# Shaping a minibinder against a SpoIIAA-like protein

The target, a SpoIIAA-like protein from Stigmatella: METEWSFGPHSLSFEAPDTAKFVLRGPLEHAEMLAIRAQLEELRNRQGPLYLLGDVRQSTGYSLESRQAIGAEKERVPYTAVAFFGASFTMKTVSNMILRANSILGRSTGTQAVFMDTEEEARAWLAAQRAKSSSE

The starting binder, 74 residues long: DDDEDDEDSEEDEEKAKKLAEILKEYYNKGKLSPEDERYLERYMKNISPRIAKRAVEIFEEENGKDLFSYLIRN

The two are predicted to dock like this:
């Protein structure tokens, strides 16, 4: 079936067997977020656990914080882990501080999230997350 | 685990309040002023886990638990 989708200026692509790559361009509207989430749920239902790779080099502001915090809830999400890359220094620093604070406060959920500088780093981190899941 | 100095709680409180203000600015605007970016850059190298925890607690007291609710809604 199709392995690439567009949601306004944003795109999603599936990389077999378990990776969904998401590219953000500009702000992410809530309707677009809901549509992307629905597509990810369909992918998870057909392919099993998903690992998200987020390219945020062209994203600005608000929407990245939204995705980062999804893992702090105990509600279901359509993915096991997400790694973003290409965020500005400020976005990466604030996001990582919030993630660390939530871990210290004991709010870790089943979904892990991280911000990296490069795609290579993000993919390496996801590979490590896969290894942890396989050992369970 | 913790290797921070507990004797400096007054300075730690001031730092935590500043970080909470930075979190609020970023939460509301999606970006920071150059001065606040410089503060994060300097402070990131020496931030203790307790200060990070305290900053999030202060932020949540002002906004309730909206940090998590806000991020879930969007």
């Amino acid at each position: 079936m199709e392995t690439e989708w567009s949601f306004g200026p944003h795109s999603l692509s599936f990389e077999a067997p378990d990776t969904a790559k998401f590219v953000l361009r500009g702000p992410l509207e809530h309707a677009e977020m809901l549509a992307i989430r629905a597509q990810l749920e369909e992918l998870r239902n057909r392919q099993g656990p998903l690992y998200l790779l987020g390219d945020v080099r062209q994203s600005t502001g608000y929407s990245l914080e939204s995705r980062q915090a999804i893992g702090a809830e105990k509600e279901r999400v359509p993915y096991t882990a997400v790694a973003f890359f290409g965020a500005s220094f400020t976005m990466k620093t604030v996001s990582n501080m919030i993630l660390r604070a939530n871990s210290i406060l004991g709010r870790s959920t089943g979904t892990q999230a991280v911000f990296m500088d490069t795609e290579e780093e993000a993919r390496a981190w996801l590979a490590a997350q896969r290894a942890k899941s396989s050992s369970e | 685990d913790d290797d921070e100095d507990d004797e400096d709680s007054e300075e730690d409180e001031e730092k935590a309040k500043k970080l909470a203000e930075i979190l609020k600015e970023y939460y509301n605007k999606g970006k920071l002023s150059p001065e606040d970016e410089r503060y994060l850059e300097r402070y990131m190298k020496n931030i203790s886990p307790r200060i990070a925890k305290r900053a999030v607690e202060i932020f949540e007291e002002e906004n309730g638990k909206d940090l998590f609710s806000y991020l879930i809604r969007n």

The site includes a largely hydrophobic helical stretch of the target from Phe89 to Leu105, along with strand residues such as Val82, Phe84 and Phe115. The target also presents Arg67 on a helix, and Tyr62, Arg76, Tyr79 and Arg107 on loops.

All structures here are computed, and all binding outcomes are predicted from them rather than measured. Each design makes changes to the best binder so far, the incumbent.

## Leu67 to alanine, Tyr70 to arginine

The first design puts alanine in place of Leu67 and arginine in place of Tyr70, in the binder's C-terminal loop. The starting binder has no reliable placement on the target, so neither residue has assignable contacts. Applied to the incumbent, the pair is predicted to be binding-neutral. The placement stays uncertain, and the start is retained.

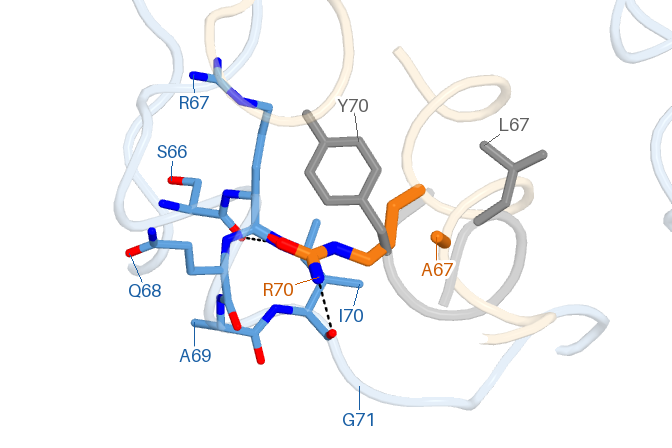
Arginine in place of Tyr70 and alanine in place of Leu67, with the old binder overlaid on the new pose, old side chains gray, new ones orange and target residues Ser66 to Gly71 blue. In every panel, a dashed line is a polar contact in that particular model; the text follows the consensus of the predictions, so the two can differ.

## Tyr26 to arginine, Asn74 to glutamate

Next come arginine in place of Tyr26, in the binder's first helix, and glutamate in place of its terminal Asn74. Predicted binding is diminished. Neither binder docks convincingly, so contacts cannot explain the loss.

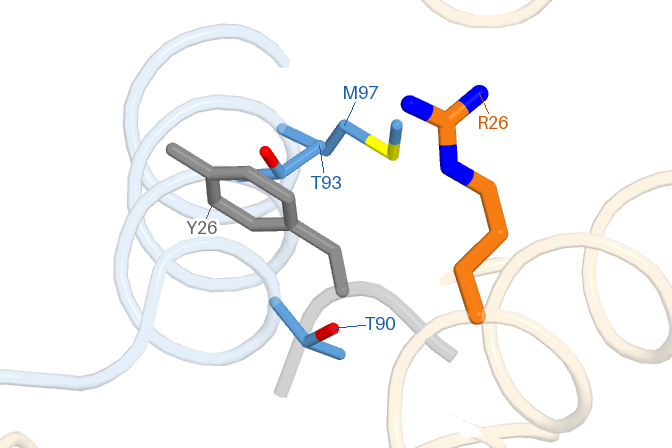
Arginine in place of Tyr26, overlaid near target Thr90, Thr93 and Met97.

## Glu41 to aspartate, Phe68 to isoleucine, Asn74 to glycine

This design has aspartate in place of Glu41 in the second helix, with isoleucine in place of Phe68 and glycine in place of Asn74 in the tail. Its computed binding parallels the incumbent's. No dependable pose emerges, and the changes are dropped.

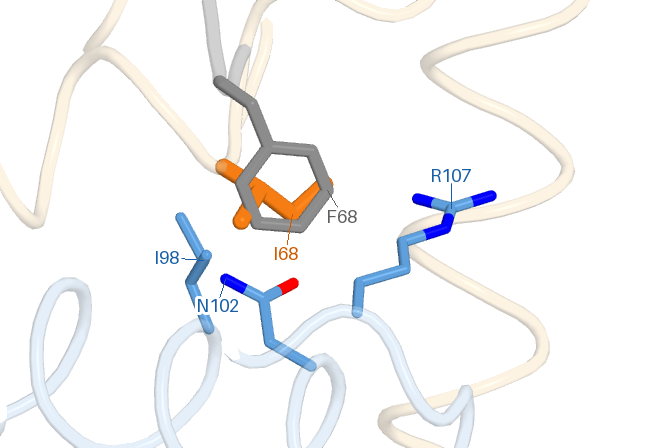
Isoleucine in place of Phe68, overlaid near target Ile98, Asn102 and Arg107.

## Leu40 to phenylalanine

Phenylalanine in place of Leu40 enlarges a hydrophobic side chain on the binder's second helix. The prediction classes it as affinity-reducing. The ring may be harder to accommodate, but without a settled pose that is conjecture.

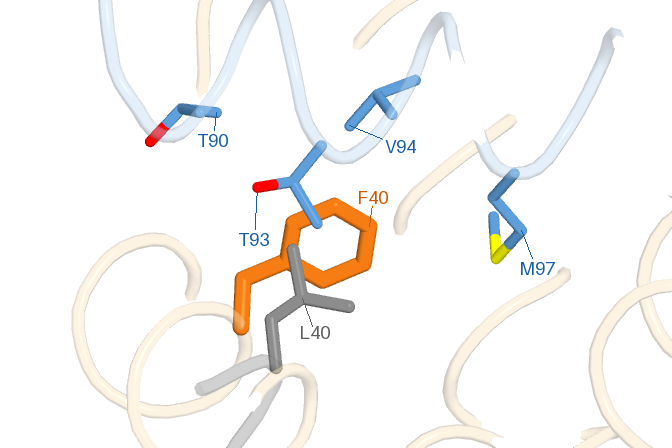
Phenylalanine in place of Leu40, near target Thr90, Thr93, Val94 and Met97.

## Phe68 to leucine

Leucine in place of Phe68 removes a ring from the tail while keeping the position hydrophobic. Variant and incumbent are expected to bind about equally. Docking remains unresolved, and the start stays.

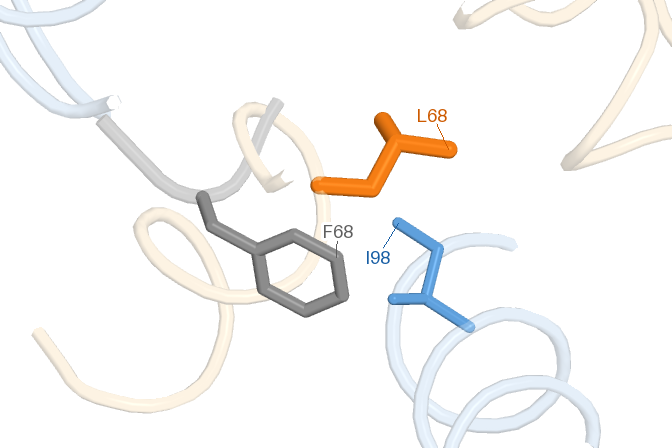
Leucine in place of Phe68, overlaid near target Ile98.

## Glu41 to arginine, Arg73 to glycine

Here the binder takes arginine in place of Glu41 on its second helix and glycine in place of Arg73 in its tail, neither with known contacts. Applied to the incumbent, the pair favors predicted binding and is carried forward.

There is now a pose to interpret. Binder Arg41 lies against target Phe89, while binder Gly73 grazes target Met33, Tyr62 and Ile70. Arginine can pack along an aromatic ring, and glycine may let the tail approach more closely, but their contributions cannot be separated.

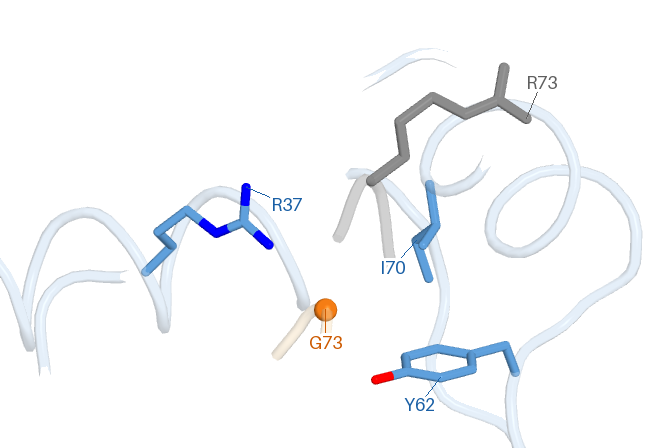
Glycine in place of Arg73, overlaid near target Arg37, Tyr62 and Ile70.

## Tyr70 to phenylalanine

Phenylalanine in place of Tyr70 removes the hydroxyl from a tail residue that rests on target Tyr62 and Arg67. Modelled binding is preserved, and the incumbent stays. The ring keeps both partners, suggesting that the hydroxyl adds little. Elsewhere, binder Pro49 loses contact with target Ile104.

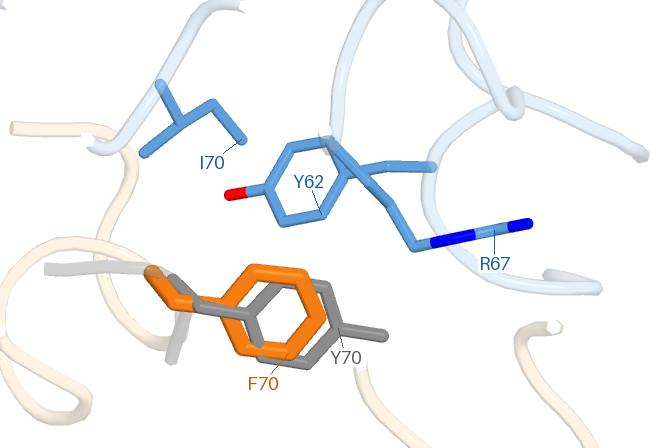
Phenylalanine in place of Tyr70, near target Tyr62, Arg67 and Ile70.

## Ile72 to leucine

Binder Ile72 contacts target Tyr79 and Leu99 and makes a backbone hydrogen bond to that tyrosine. With leucine in place of Ile72, predicted binding parallels the incumbent's, and isoleucine is retained. Leucine only brushes target Tyr62 and Tyr79, and binder Pro49 again leaves target Ile104. The thinner contacts do not explain the level result.

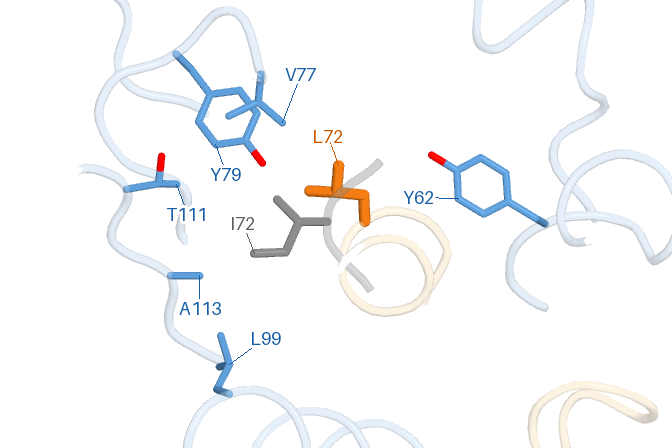
Leucine in place of Ile72, near target Tyr62, Tyr79 and Leu99.

## Asn46 to serine, Asn74 to glutamine

This design puts serine in place of Asn46, a loop residue with no consistent partner, and glutamine in place of Asn74, which touches target Phe84. The pair is predicted to be affinity-enhancing and gives a new incumbent.

Binder Ser46 also lacks a steady partner, Gln74 only skims target Val77 and Tyr79, and binder Pro49 loses target Ile104. These contacts do not account for the gain, and neither change can claim it alone.

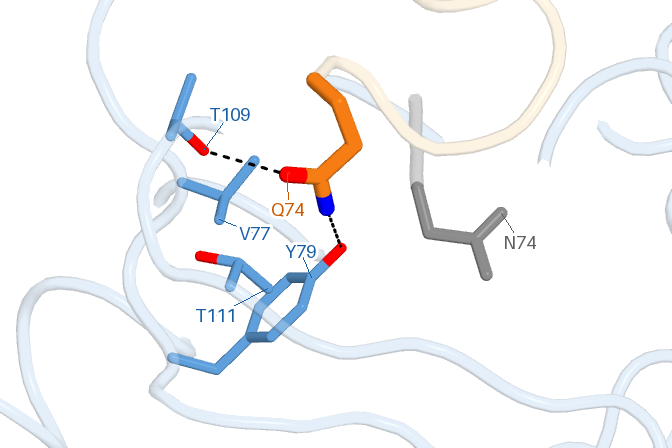
Glutamine in place of Asn74, overlaid near target Val77, Tyr79, Thr109 and Thr111.

## Ser69 to phenylalanine

Phenylalanine in place of Ser69 adds a ring where the tail only just reaches target Ile70 and Gly71. The variant is expected to bind about as well as the incumbent, so serine stays.

The ring meets target Thr109, but the pose shifts. Binder Tyr27 loses its hydrogen bond to the backbone of target Arg67, and binder Leu71 leaves target Leu99 and Phe115. The gain and the losses may cancel.

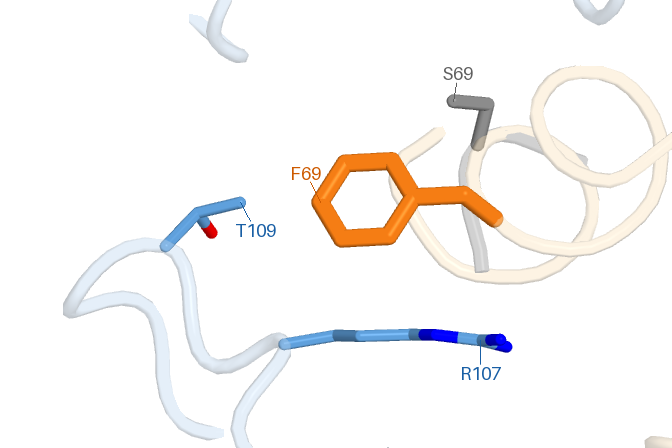
Phenylalanine in place of Ser69, overlaid near target Arg107 and Thr109.

## Phe68 to lysine, Tyr70 to phenylalanine, Leu71 to valine

The tail now takes lysine in place of Phe68, phenylalanine in place of Tyr70 and valine in place of Leu71. In the incumbent, Phe68 touches target Asn102, and Tyr70 touches target Tyr62, Arg67 and Ile70, with a backbone hydrogen bond to the first. Leu71 sits among target Ser95, Ile98, Leu99 and Phe115. Together the changes favor computed binding, and all are kept.

Binder Lys68 lies along target Arg107, Phe70 meets target Arg67 and Ile98, and Val71 keeps the leucine's partners. Binder Pro49 regains target Ile104, and binder Leu67 adds a backbone hydrogen bond to target Asn102. The tail may seat better as a whole, though no single change is isolated.

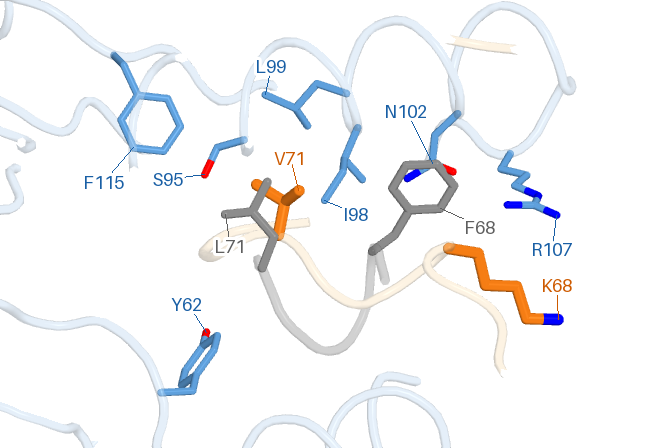
Valine in place of Leu71 and lysine in place of Phe68, near target Ile98, Leu99, Asn102, Arg107 and Phe115.

## Ser69 to phenylalanine in the revised tail

Phenylalanine in place of Ser69 comes up again, with the serine now only brushing target Ile70. Predicted binding is enhanced, and this design becomes the incumbent.

The ring nestles against target Lys74, Glu75, Arg76 and Thr109, and binder Lys68 also reaches that threonine. Long charged side chains offer methylene groups for a ring to rest on. Since the same change is neutral in the earlier tail, its benefit apparently depends on the revised neighbors.

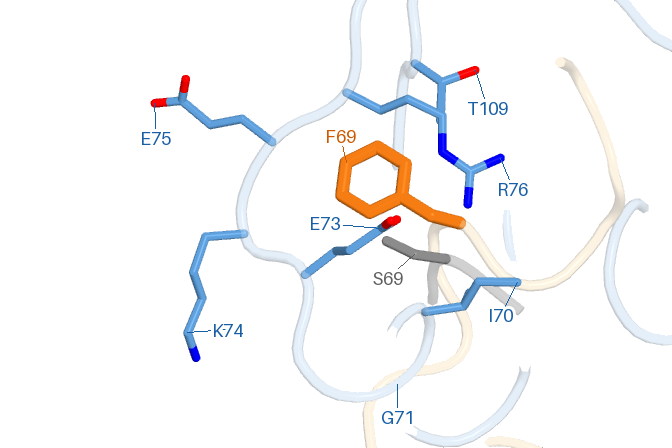
Phenylalanine in place of Ser69, near target Lys74, Glu75, Arg76 and Thr109.

## Gly30 to methionine

Methionine in place of Gly30 adds a side chain to the loop after the binder's first helix, where glycine grazes target Thr60 and Arg67. The variant's modelled binding outperforms the incumbent's, and methionine is kept.

It packs against target Gly61 and Arg67. In the binder's tail, Val71 and Ile72 gain backbone hydrogen bonds to target Tyr62 and Arg76, respectively, and Ile72 reaches target Val82. Filling space at this loop plausibly steadies the tail too.

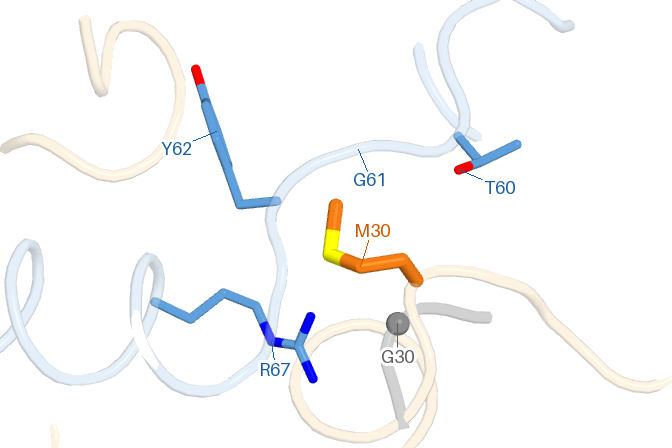
Methionine in place of Gly30, near target Thr60, Gly61, Tyr62 and Arg67.

## Asp66 to glutamate

Glutamate in place of Asp66 lengthens a loop side chain that lightly touches target Gly71 and Arg107. The prediction classes it as strongly affinity-reducing, and aspartate stays.

Glutamate packs against target Arg107 and forms a salt bridge with it, but the pose shifts. Although binder Ile72 gains target Phe22 and Leu24, binder Asn28 and Lys68 lose backbone hydrogen bonds to target Arg67 and Asn102, respectively, and binder Glu57 leaves target Leu105. The salt bridge seems to come at the expense of the wider fit.

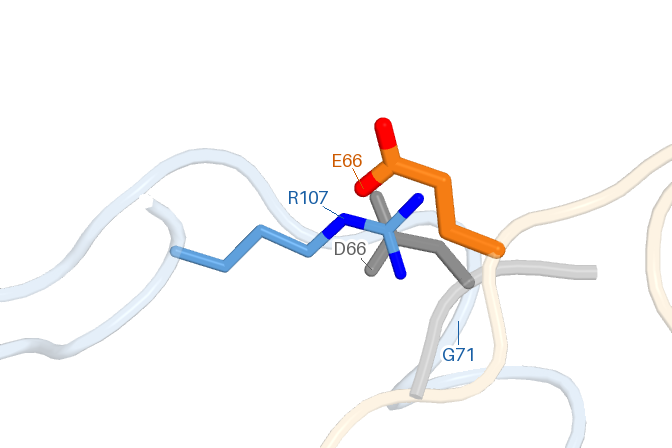
Glutamate in place of Asp66, near target Gly71 and Arg107.

## Met30 to tyrosine, Phe70 to aspartate

This design has tyrosine in place of Met30, which contacts target Gly61 and Arg67, and aspartate in place of Phe70, which contacts target Arg67 and Ile98. It is expected to bind far more weakly than the incumbent and is discarded.

The binder docks differently, with Tyr30 on target Phe89 and Thr93 and Asp70 without a stable partner. Losing the hydrophobic packing around target Arg67 is a plausible cause, but either change could be responsible.

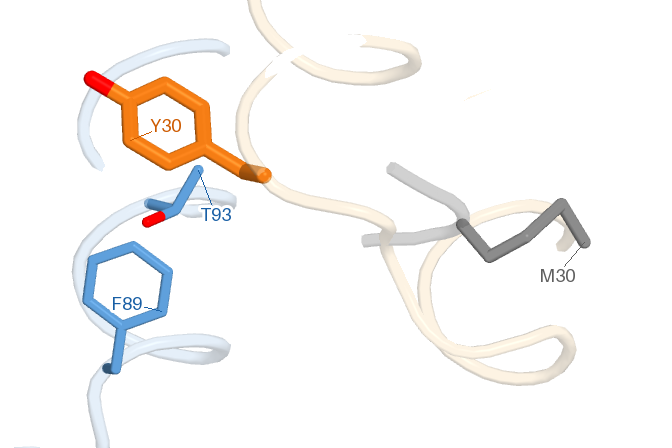
Tyrosine in place of Met30, overlaid near target Phe89 and Thr93.

## Leu23 to glutamate, Ile72 to valine

Glutamate in place of Leu23 alters a first-helix residue resting on target Met97 and Ile98. With it comes valine in place of Ile72, which contacts target Tyr79, Val82, Phe84, Thr111 and Ala113 and bonds through its backbone to target Arg76. Applied to the incumbent, the pair heavily disfavors predicted binding and is dropped.

No reliable pose remains. A charge against a hydrophobic surface is probably costly, and valine may underfill the isoleucine's pocket, but the two effects are not separated.

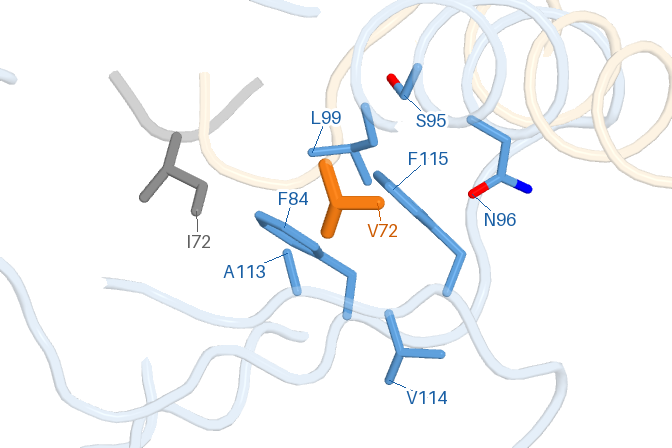
Valine in place of Ile72, with the variant laid onto the earlier pose near target Phe84, Leu99, Ala113 and Phe115.

## The resulting binder and the target's preferences

The best design carries Met30, Arg41, Ser46, Lys68, Phe69, Phe70, Val71, Gly73 and Gln74 as changes from the start. It is predicted to bind far better, through a confidently modelled interface.

Its sequence: DDDEDDEDSEEDEEKAKKLAEILKEYYNKMKLSPEDERYLRRYMKSISPRIAKRAVEIFEEENGKDLKFFVIGQ

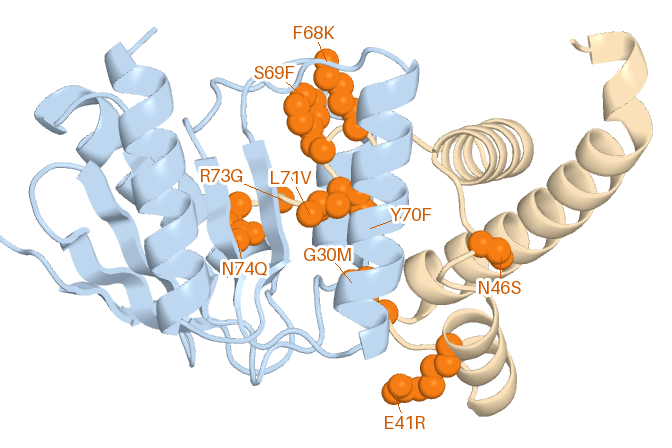
The whole final complex, with the target pale blue, the binder pale orange and side chains that differ from the start as orange spheres.

The predictions favor mostly hydrophobic side chains along the target's helical stretch. Binder Leu19, Leu23, Ile47 and Ala52 gather around target Met97, and binder Tyr26 covers target Thr90, Met91 and Val94. Binder Leu40, Arg41 and Met44 meet target Phe89. Away from that helix, methionine is favored over glycine at binder position 30, against target Gly61 and Arg67.

They also favor a closely fitted tail, with a ring at binder position 69 given suitable neighbors, another at 70, and aliphatic side chains at 71 and 72 facing target Leu99 and Phe115, and Val82 and Phe84, respectively. Backbone hydrogen bonds run along this tail, including those from binder Gly73 to target Arg37, Tyr62 and Arg76. Several of these residues are supported only as parts of combined changes.

In the binder, the predictions argue against glutamate at 66 despite its salt bridge, tyrosine at 30 combined with aspartate at 70, and glutamate at 23 combined with valine at 72. In the starting background, they also disfavor phenylalanine at 40 and arginine at 26 combined with glutamate at 74. Overall, they favor added packing that leaves the hydrophobic contacts and backbone hydrogen bonds in place.